# Binding the helical face of a DUF1330 protein

A glutamate stood out at the edge of the site, offering a charged side chain beside a helical surface rich in alanine and leucine. The target was a DUF1330 domain-containing protein from Alphaproteobacteria, and the binder was an 87-residue minibinder.

Target sequence: MHSAYLIVEIEVKDSQAYKAYTAATPAVVAKYGGEFIVRGGRVDTREGAAPAGRVVVIRFPSYEKARAFYDCEDYAALLALRLSITDSRAFIVEGAD

Starting binder: QSYSRSIFIFYIILQEIKELIQSGNIKTKKDIEDFIDAADKKYNLKGFIVILLYALVYAYYDDDDDDDDDYEDLLKLLERLIDVLRR

Predicted structure:
């Protein structure tokens, strides 16, 4: 069973409302065994276009857990908030471990 | 489009807060906090919904620095969020 990673590139359009998203999201992430391993840290772009905004990487214990988190009822409200106040792209990728 | 129970309840609560602000029945941060507590009892909210509601309020009512016009920005956010939830 491989870890999996939800990777999100986030251009924040409403920084006040985004604080609400960042405050509430950890509880739901933890419910699915997720761990923030990158959360808006510095980015040093070496080639190609820089990420648009913040980079967030959340490690889950499995691909199925990452998908279950993203699709769960508890995250749906947070997702609605993120979509209303950001331009972002998100994808889930399985790890090599 | 069908909503889950949690999303539907969240949607209803956002509408109620919006209406109470617009009607002048919410005047202070305490009024909103009291409403969220009452909503938790009424709907038996999941903990993350309560955290999210408080975090939204505190985004526009952080520490009391005498900002009297925060309702307009909060109302605009509520309208956008309600619109996203309808989709």

All structures and binding outcomes here came from computation, with nothing measured. At the start, binder helix 1 and a nearby loop met the target's Glu73 and Asp74, helix 3 ran from target Val28 to Gln16, and helix 4 lay against target Ala80 and Leu81. Each step mutated the incumbent, the best design up to that point.

## The acidic edge and helices 3 and 4

Step 1, S6H with F48Y, made no appreciable difference to predicted complex formation. In helix 1, His6 still touched target Glu73 but lacked the serine's hydrogen bond. In helix 3, Tyr48 gained a hydrogen bond to the Glu73 backbone and stayed against target Asp74, while leaving target Val28. Gains and losses may have cancelled, and the starting design remained the incumbent.

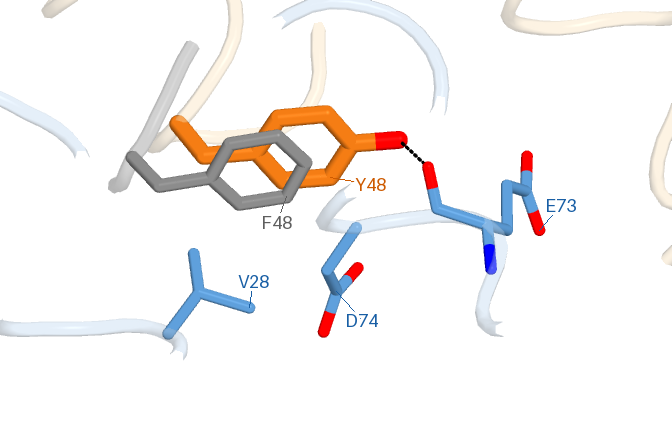
F48Y beside target Val28, Glu73 and Asp74, with the old side chain gray, the new one orange and target residues blue. These views use one predicted model apiece and draw its polar contacts as dashes; the text goes by what most predictions agree on, which may be fewer bonds.

In step 2, introducing R80H and V84E into helix 4 left predicted affinity about unchanged. Arg80 had formed a salt bridge with target Asp14, and Val84 had rested on target Ala80 and Ser84. The variant could not be placed reliably, so its contacts could not explain the tie. It was not kept.

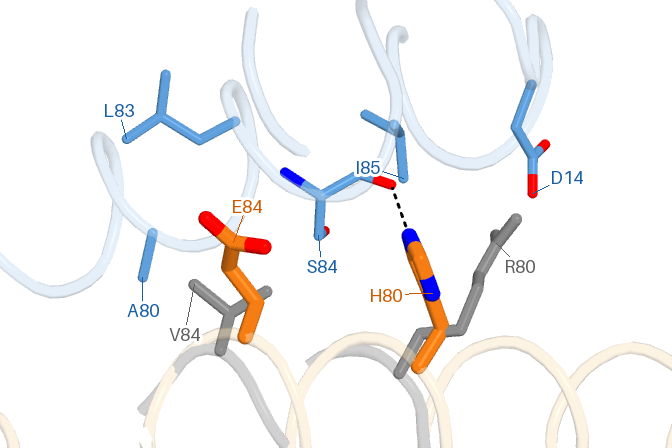
V84E and R80H near target Asp14, Ala80, Leu83, Ser84 and Ile85.

Step 3, L56M with Y60H, yielded a binder expected to grip about as firmly as the incumbent. Met56 kept the leucine's contact with target Ala20 but missed target Leu81. His60 only grazed the area where tyrosine had hydrogen-bonded to target Asp14. These helix 3 contacts seemed dispensable, though neither mutation was adopted.

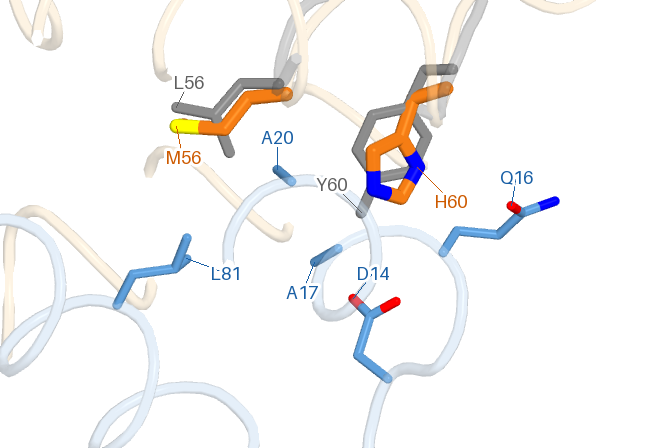
Y60H and L56M with target Asp14, Gln16, Ala17, Ala20 and Leu81.

The step 4 variant, F48Y with L85I, was predicted to bind tighter and became the incumbent. This time Tyr48 kept the ring's contacts with target Val28 and Asp74 while hydrogen-bonding to the backbone of Glu73 and Asp74. Ile85 in helix 4 touched target Ala80, as leucine had. Tyrosine plausibly suited this border between nonpolar and polar surface, but the credit belonged to the pair.

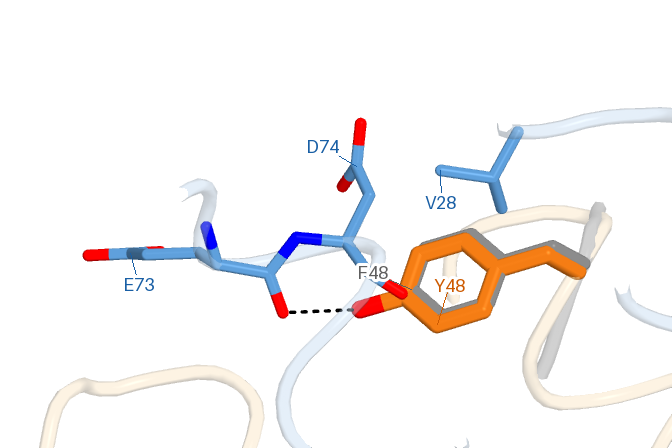
F48Y with target Val28, Glu73 and Asp74.

Next to the incumbent, the step 5 variant with I21L, Y48F and L81I bound about equally well in the model and was set aside. Binder position 21 lay outside the interface. Phe48 lost the hydrogen bonds but reached target Leu78, Ile81 kept target Leu81 but not Ala80, and binder Leu52 left target Ala77. The tie suggested that the tyrosine hydroxyl was not essential.

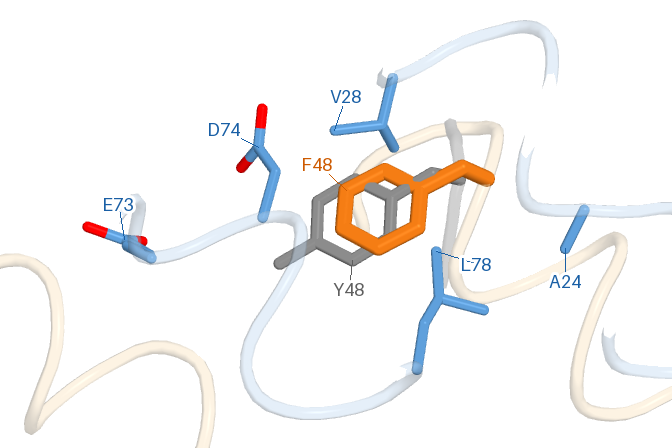
Y48F among target Ala24, Val28, Glu73, Asp74 and Leu78.

## The flanking loops and the core of the interface

Step 6, Y3M with D62I, brought a loss in predicted complex formation and was rejected. Neither loop position touched the target consistently, before or after. Elsewhere, binder Leu81 gained target Ser84, but Tyr48 left target Val28, and binder Ile51 and Leu52 left target Ala24. The mutations may have acted indirectly, by shifting helix 3.

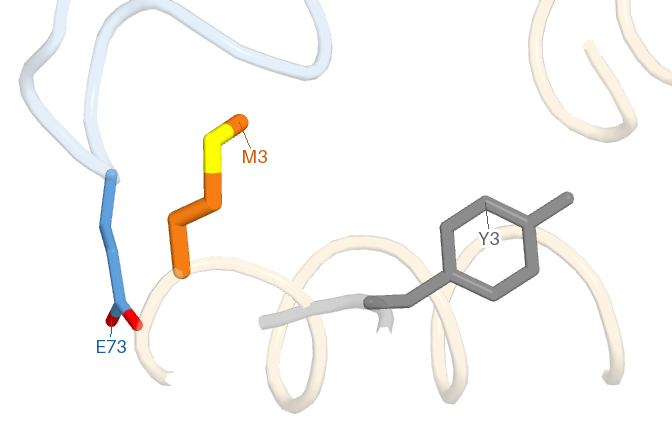
Y3M near target Glu73, with the old binder laid onto the new pose.

Introducing I51L, A59Q and Y60I in step 7 decreased predicted affinity, and the incumbent stayed. In helix 3, Ile51 had covered target Ala24, Ala59 had made a backbone hydrogen bond with target Gln16, and Tyr60 had hydrogen-bonded to target Asp14. With the new arrangement uncertain, no single cause could be identified.

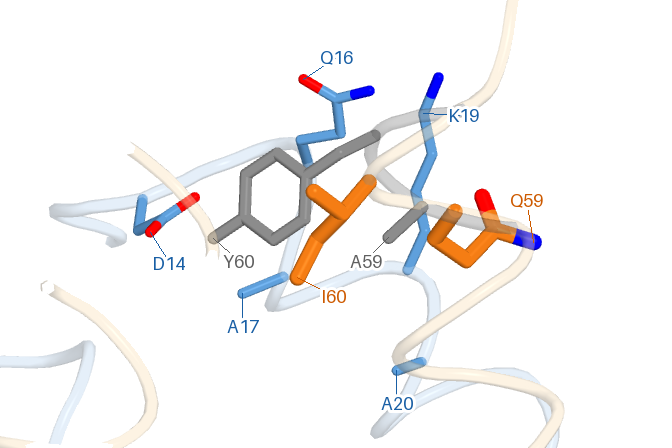
A59Q and Y60I near target Asp14, Gln16, Ala17, Lys19 and Ala20.

Step 8, S4N with L81F, yielded a binder expected to grip far less firmly, and it was dropped. Ser4 had only brushed target Glu73 from a loop, whereas binder Leu81 had sat against target Ala80 and Leu81. That made position 81 the likelier source of trouble, but no dependable model of the complex showed why.

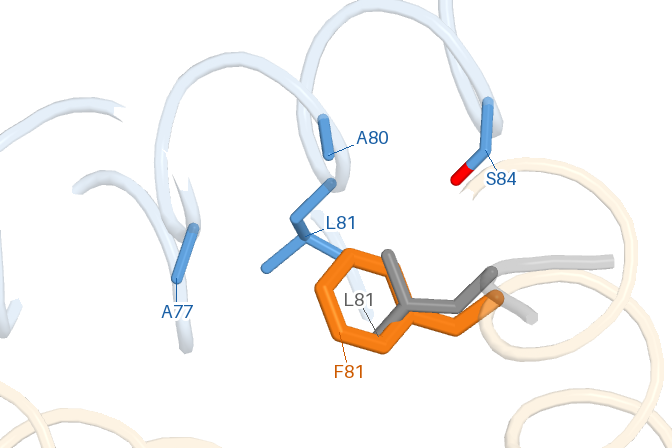
L81F facing target Ala77, Ala80, Leu81 and Ser84.

The step 9 variant, with L77Q, R80P and L81M, was predicted to bind much more weakly and was discarded. These helix 4 positions had contacted target Ala17, Ser84 and the Ala80–Leu81 patch, respectively. The new contacts were unresolved. Proline lacks the amide hydrogen that helices rely on, so distortion was one possible cause, and the loss of nonpolar surface at binder position 77 was another.

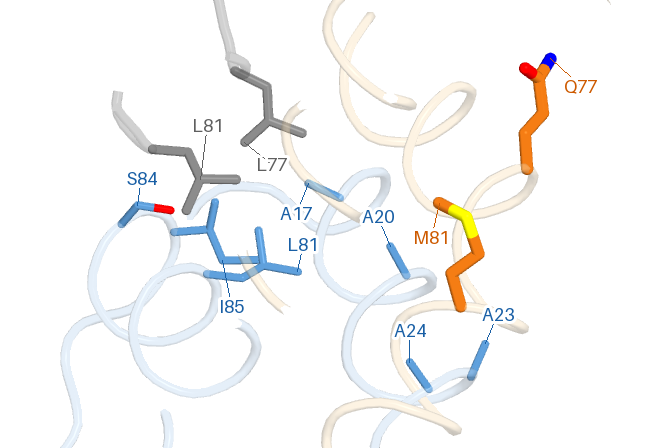
L77Q and L81M near target Ala17, Ala20, Leu81 and Ser84, with the variant laid onto the earlier design's pose.

Next to the incumbent, the step 10 variant with L56I and L77V was modelled as binding worse and was not kept. Binder Leu56 had touched target Ala20 and Leu81, and binder Leu77 had touched target Ala17. The shorter valine might have fallen short of that alanine, although the complex was too uncertain to confirm this.

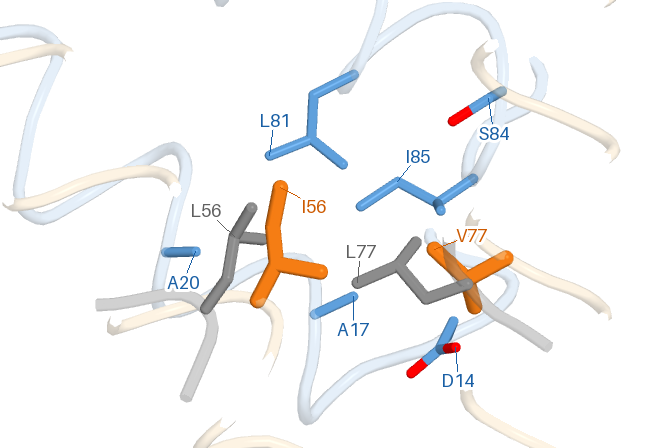
L77V and L56I near target Asp14, Ala17, Ala20 and Leu81.

Step 11, Y48F with I85F, caused a large loss in predicted complex formation and was rejected. It removed the hydroxyl near target Glu73 and Asp74 and put a ring where Ile85 had met target Ala80. No reliable structure emerged. Since Y48F had been tolerated in step 5, the bulk at binder position 85 was the stronger suspect.

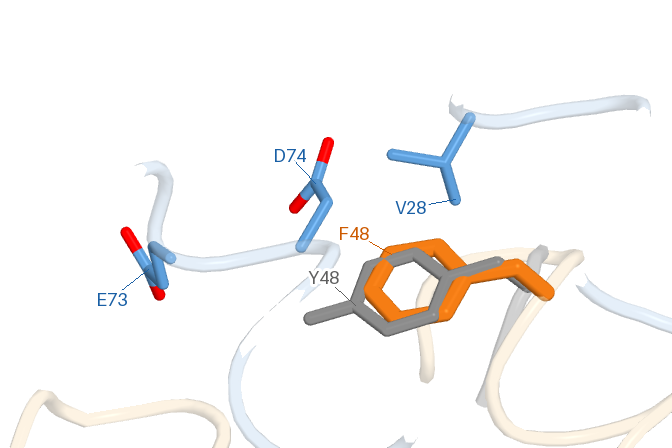
Y48F next to target Val28, Glu73 and Asp74.

## The end of helix 4 and the start of helix 1

Introducing S4N, L56I and V84Y in step 12 greatly increased predicted affinity, and the variant became the incumbent. Asn4 settled against target Glu73, and Ile56 kept target Ala20 while releasing target Leu81. Tyr84 covered the same target Ala80, Leu83 and Ser84 as valine had, perhaps more fully with its broad ring.

Binder Tyr48 also gained target Ala27 and Lys31 while losing its backbone hydrogen bonds, and binder Lys46 lost its salt bridge with target Asp74. Packing thus seemed to outweigh those polar contacts. S4N and L56I had each appeared in a weaker variant, which pointed toward Tyr84 without isolating it.

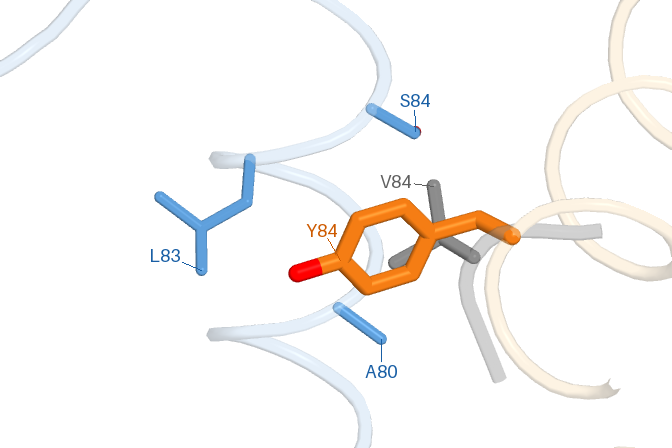
V84Y over target Ala80, Leu83 and Ser84.

Step 13, with I7F, A55I and Y84I, yielded a binder expected to grip far less firmly, so the incumbent stayed. Ile7 had rested on target Ala76 and Ala77, Ala55 on target Ala20, and Tyr84 on the patch around target Leu83. The variant's placement was unclear. Crowding against the alanines and loss of the ring at position 84 were both plausible causes.

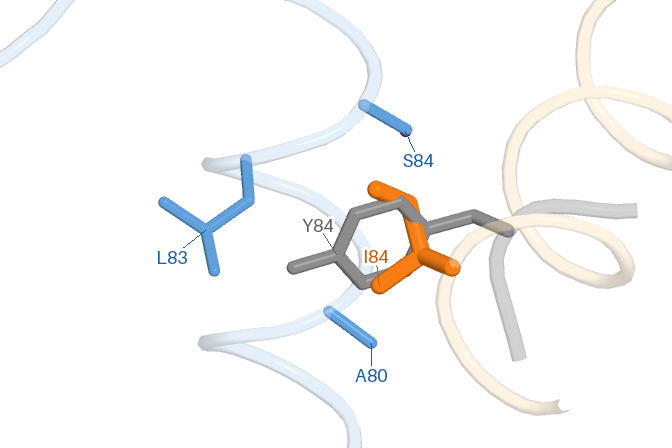
Y84I beside target Ala80, Leu83 and Ser84.

The step 14 variant, I7L with K46S, was predicted to bind much tighter and took over as incumbent. Leu7 kept the contacts with target Ala76 and Ala77. In the loop, Ser46 hydrogen-bonded to target Asp74, where the lysine no longer had a steady partner. Binder Arg5 also gained a backbone hydrogen bond with target Glu73. A short hydroxyl side chain may have fitted this edge better than a long, flexible cation, though leucine's share could not be separated.

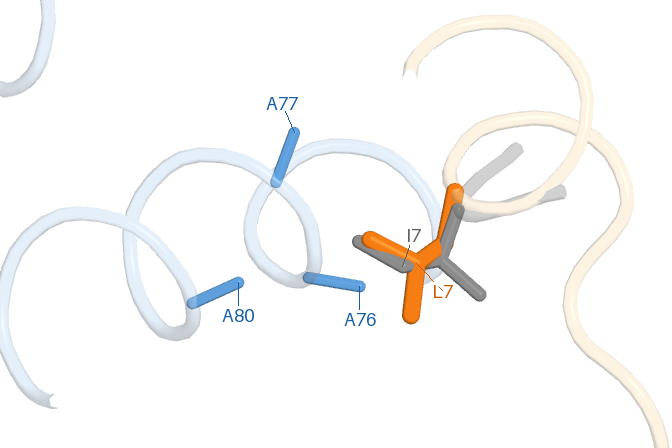
I7L against target Ala76, Ala77 and Ala80.

Next to the incumbent, the step 15 variant with N4Y, L81Y and Y84H was computed to bind about equally well and was not adopted. Tyr4 spread over target Cys72, Glu73 and Ala76 and hydrogen-bonded to the target's Asp71 backbone. Tyr81 added a hydrogen bond to the target's Ala77 backbone, and His84 preserved the tyrosine's contacts. Binder Arg5 and Ser46 lost their hydrogen bonds, possibly offsetting the gains. Position 81 could evidently hold a ring, so size alone did not explain step 8.

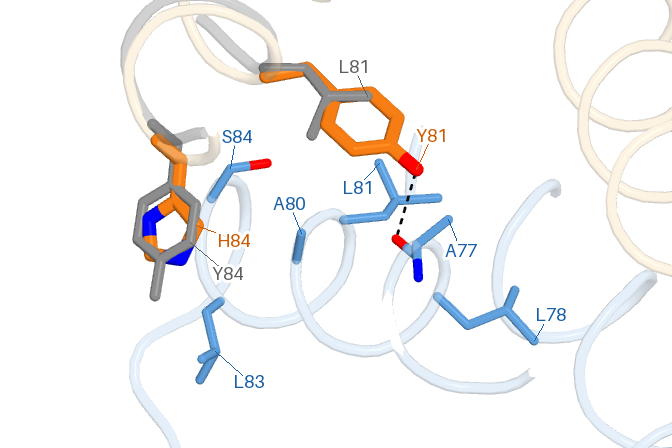
L81Y and Y84H with target Ala77, Ala80, Leu81, Leu83 and Ser84.

## Along helix 3 and across to helix 4

Step 16, I36V with Y60I, made little difference to predicted complex formation and was set aside. Position 36 in binder helix 2 stayed clear of the target. Ile60 gave up target Ala17 but kept Gln16, adding a backbone hydrogen bond there, while binder Ala59 gained target Lys19 and Ala20. As in step 3, position 60 seemed permissive.

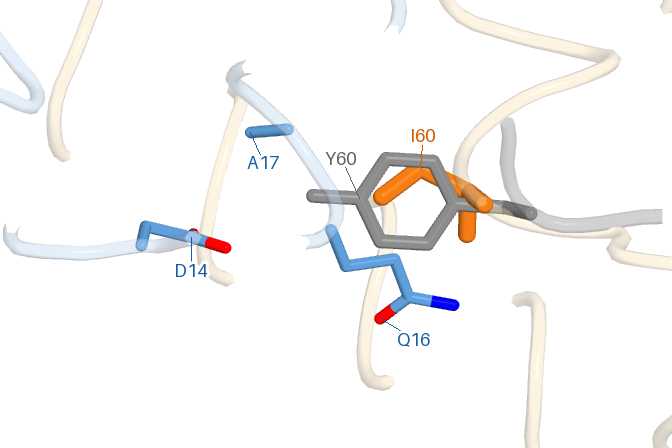
Y60I beside target Asp14, Gln16 and Ala17.

Introducing S46T, Y48F and L52V in step 17 lowered predicted affinity, and the variant was dropped. Thr46 lost the hydrogen bond to target Asp74. Val52 kept target Leu78 but no longer reached target Ala24 or Ala77, and binder Leu7 also left Ala77. Phe48 retained the tyrosine's contacts, so the lost hydrogen bond and thinner central packing were likelier explanations.

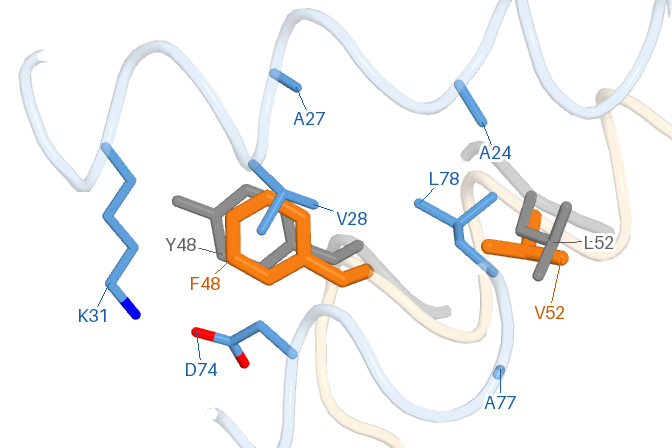
Y48F and L52V among target Ala24, Val28, Lys31, Asp74, Ala77 and Leu78.

Step 18, A55M with R80F, yielded a binder expected to grip far less firmly and was rejected. Met55 extended from target Ala20 to Ala23 and Ala24, and binder Ala59 gained target Gln16. Phe80, however, only skimmed target Ser84, giving up arginine's contact with target Ile85 and its salt bridge with target Asp14. That loss may have mattered, though R80H had been tolerated in step 2. Enlarging binder Ala55 had also accompanied the large drop in step 13.

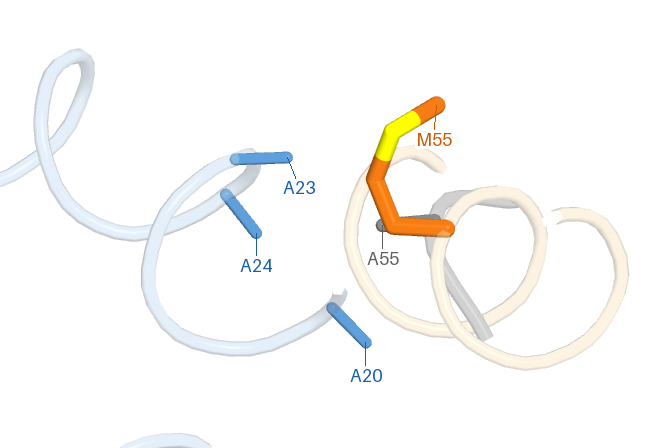
A55M over target Ala20, Ala23 and Ala24.

The step 19 variant, Q15K with L81V, was predicted to bind about the same, leaving the incumbent in place. Position 15 in binder helix 1 had no lasting target contact with either side chain. Val81 lost target Ala80 and made only glancing contact with target Leu81 and Ser84, suggesting that the surrounding interface could compensate.

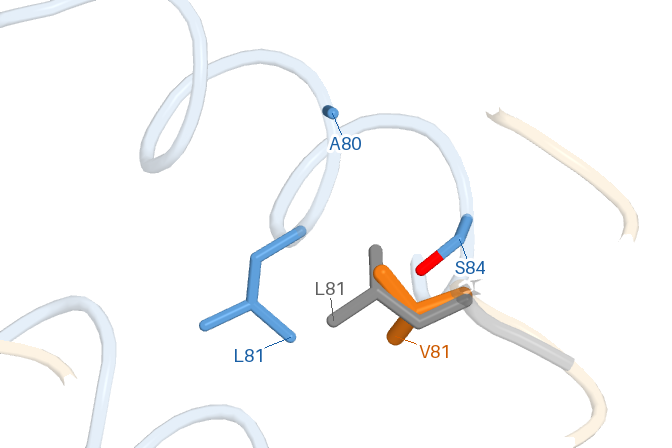
L81V opposite target Ala80, Leu81 and Ser84.

## The whole interface

The best design came from step 14 and carried S4N, I7L, K46S, F48Y, L56I, V84Y and L85I. Its interface was modelled with confidence, and it was predicted to bind far better than the start.

Final binder: QSYNRSLFIFYIILQEIKELIQSGNIKTKKDIEDFIDAADKKYNLSGYIVILLYAIVYAYYDDDDDDDDDYEDLLKLLERLIDYIRR

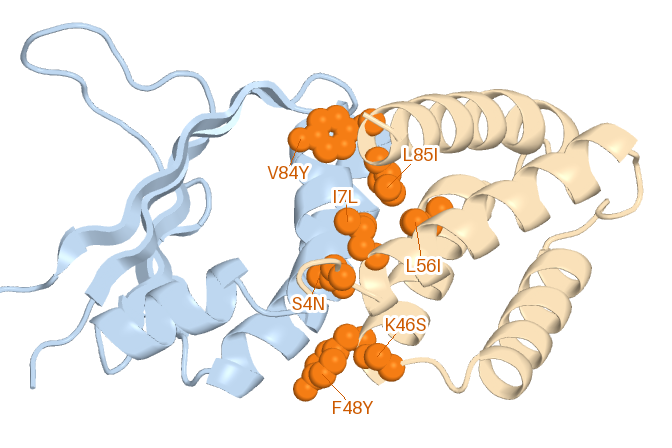
The final complex, with the target pale blue, the binder pale orange and side chains that differ from the start as orange spheres.

The predictions favored nonpolar coverage of the target's alanine-rich center, from binder Leu7, Phe10, Ile51, Leu52, Ile56, Leu77 and Ile85, with a small alanine at position 55. They also favored a ring at binder position 48, against target Val28 and Lys31, and another at 84, over target Ala80, Leu83 and Ser84.

At the acidic edges, the preferred design offered Ser6 to target Glu73, Ser46 to target Asp74 and Arg80 to target Asp14. Binder positions 60 and 81 accepted several side chains, though not in every combination.

The predictions argued against bulk at binder positions 7, 55 and 85, shortening Leu52 or Leu77, and proline within helix 4. Each of these was tested only alongside other mutations, so they remained cautions rather than rules.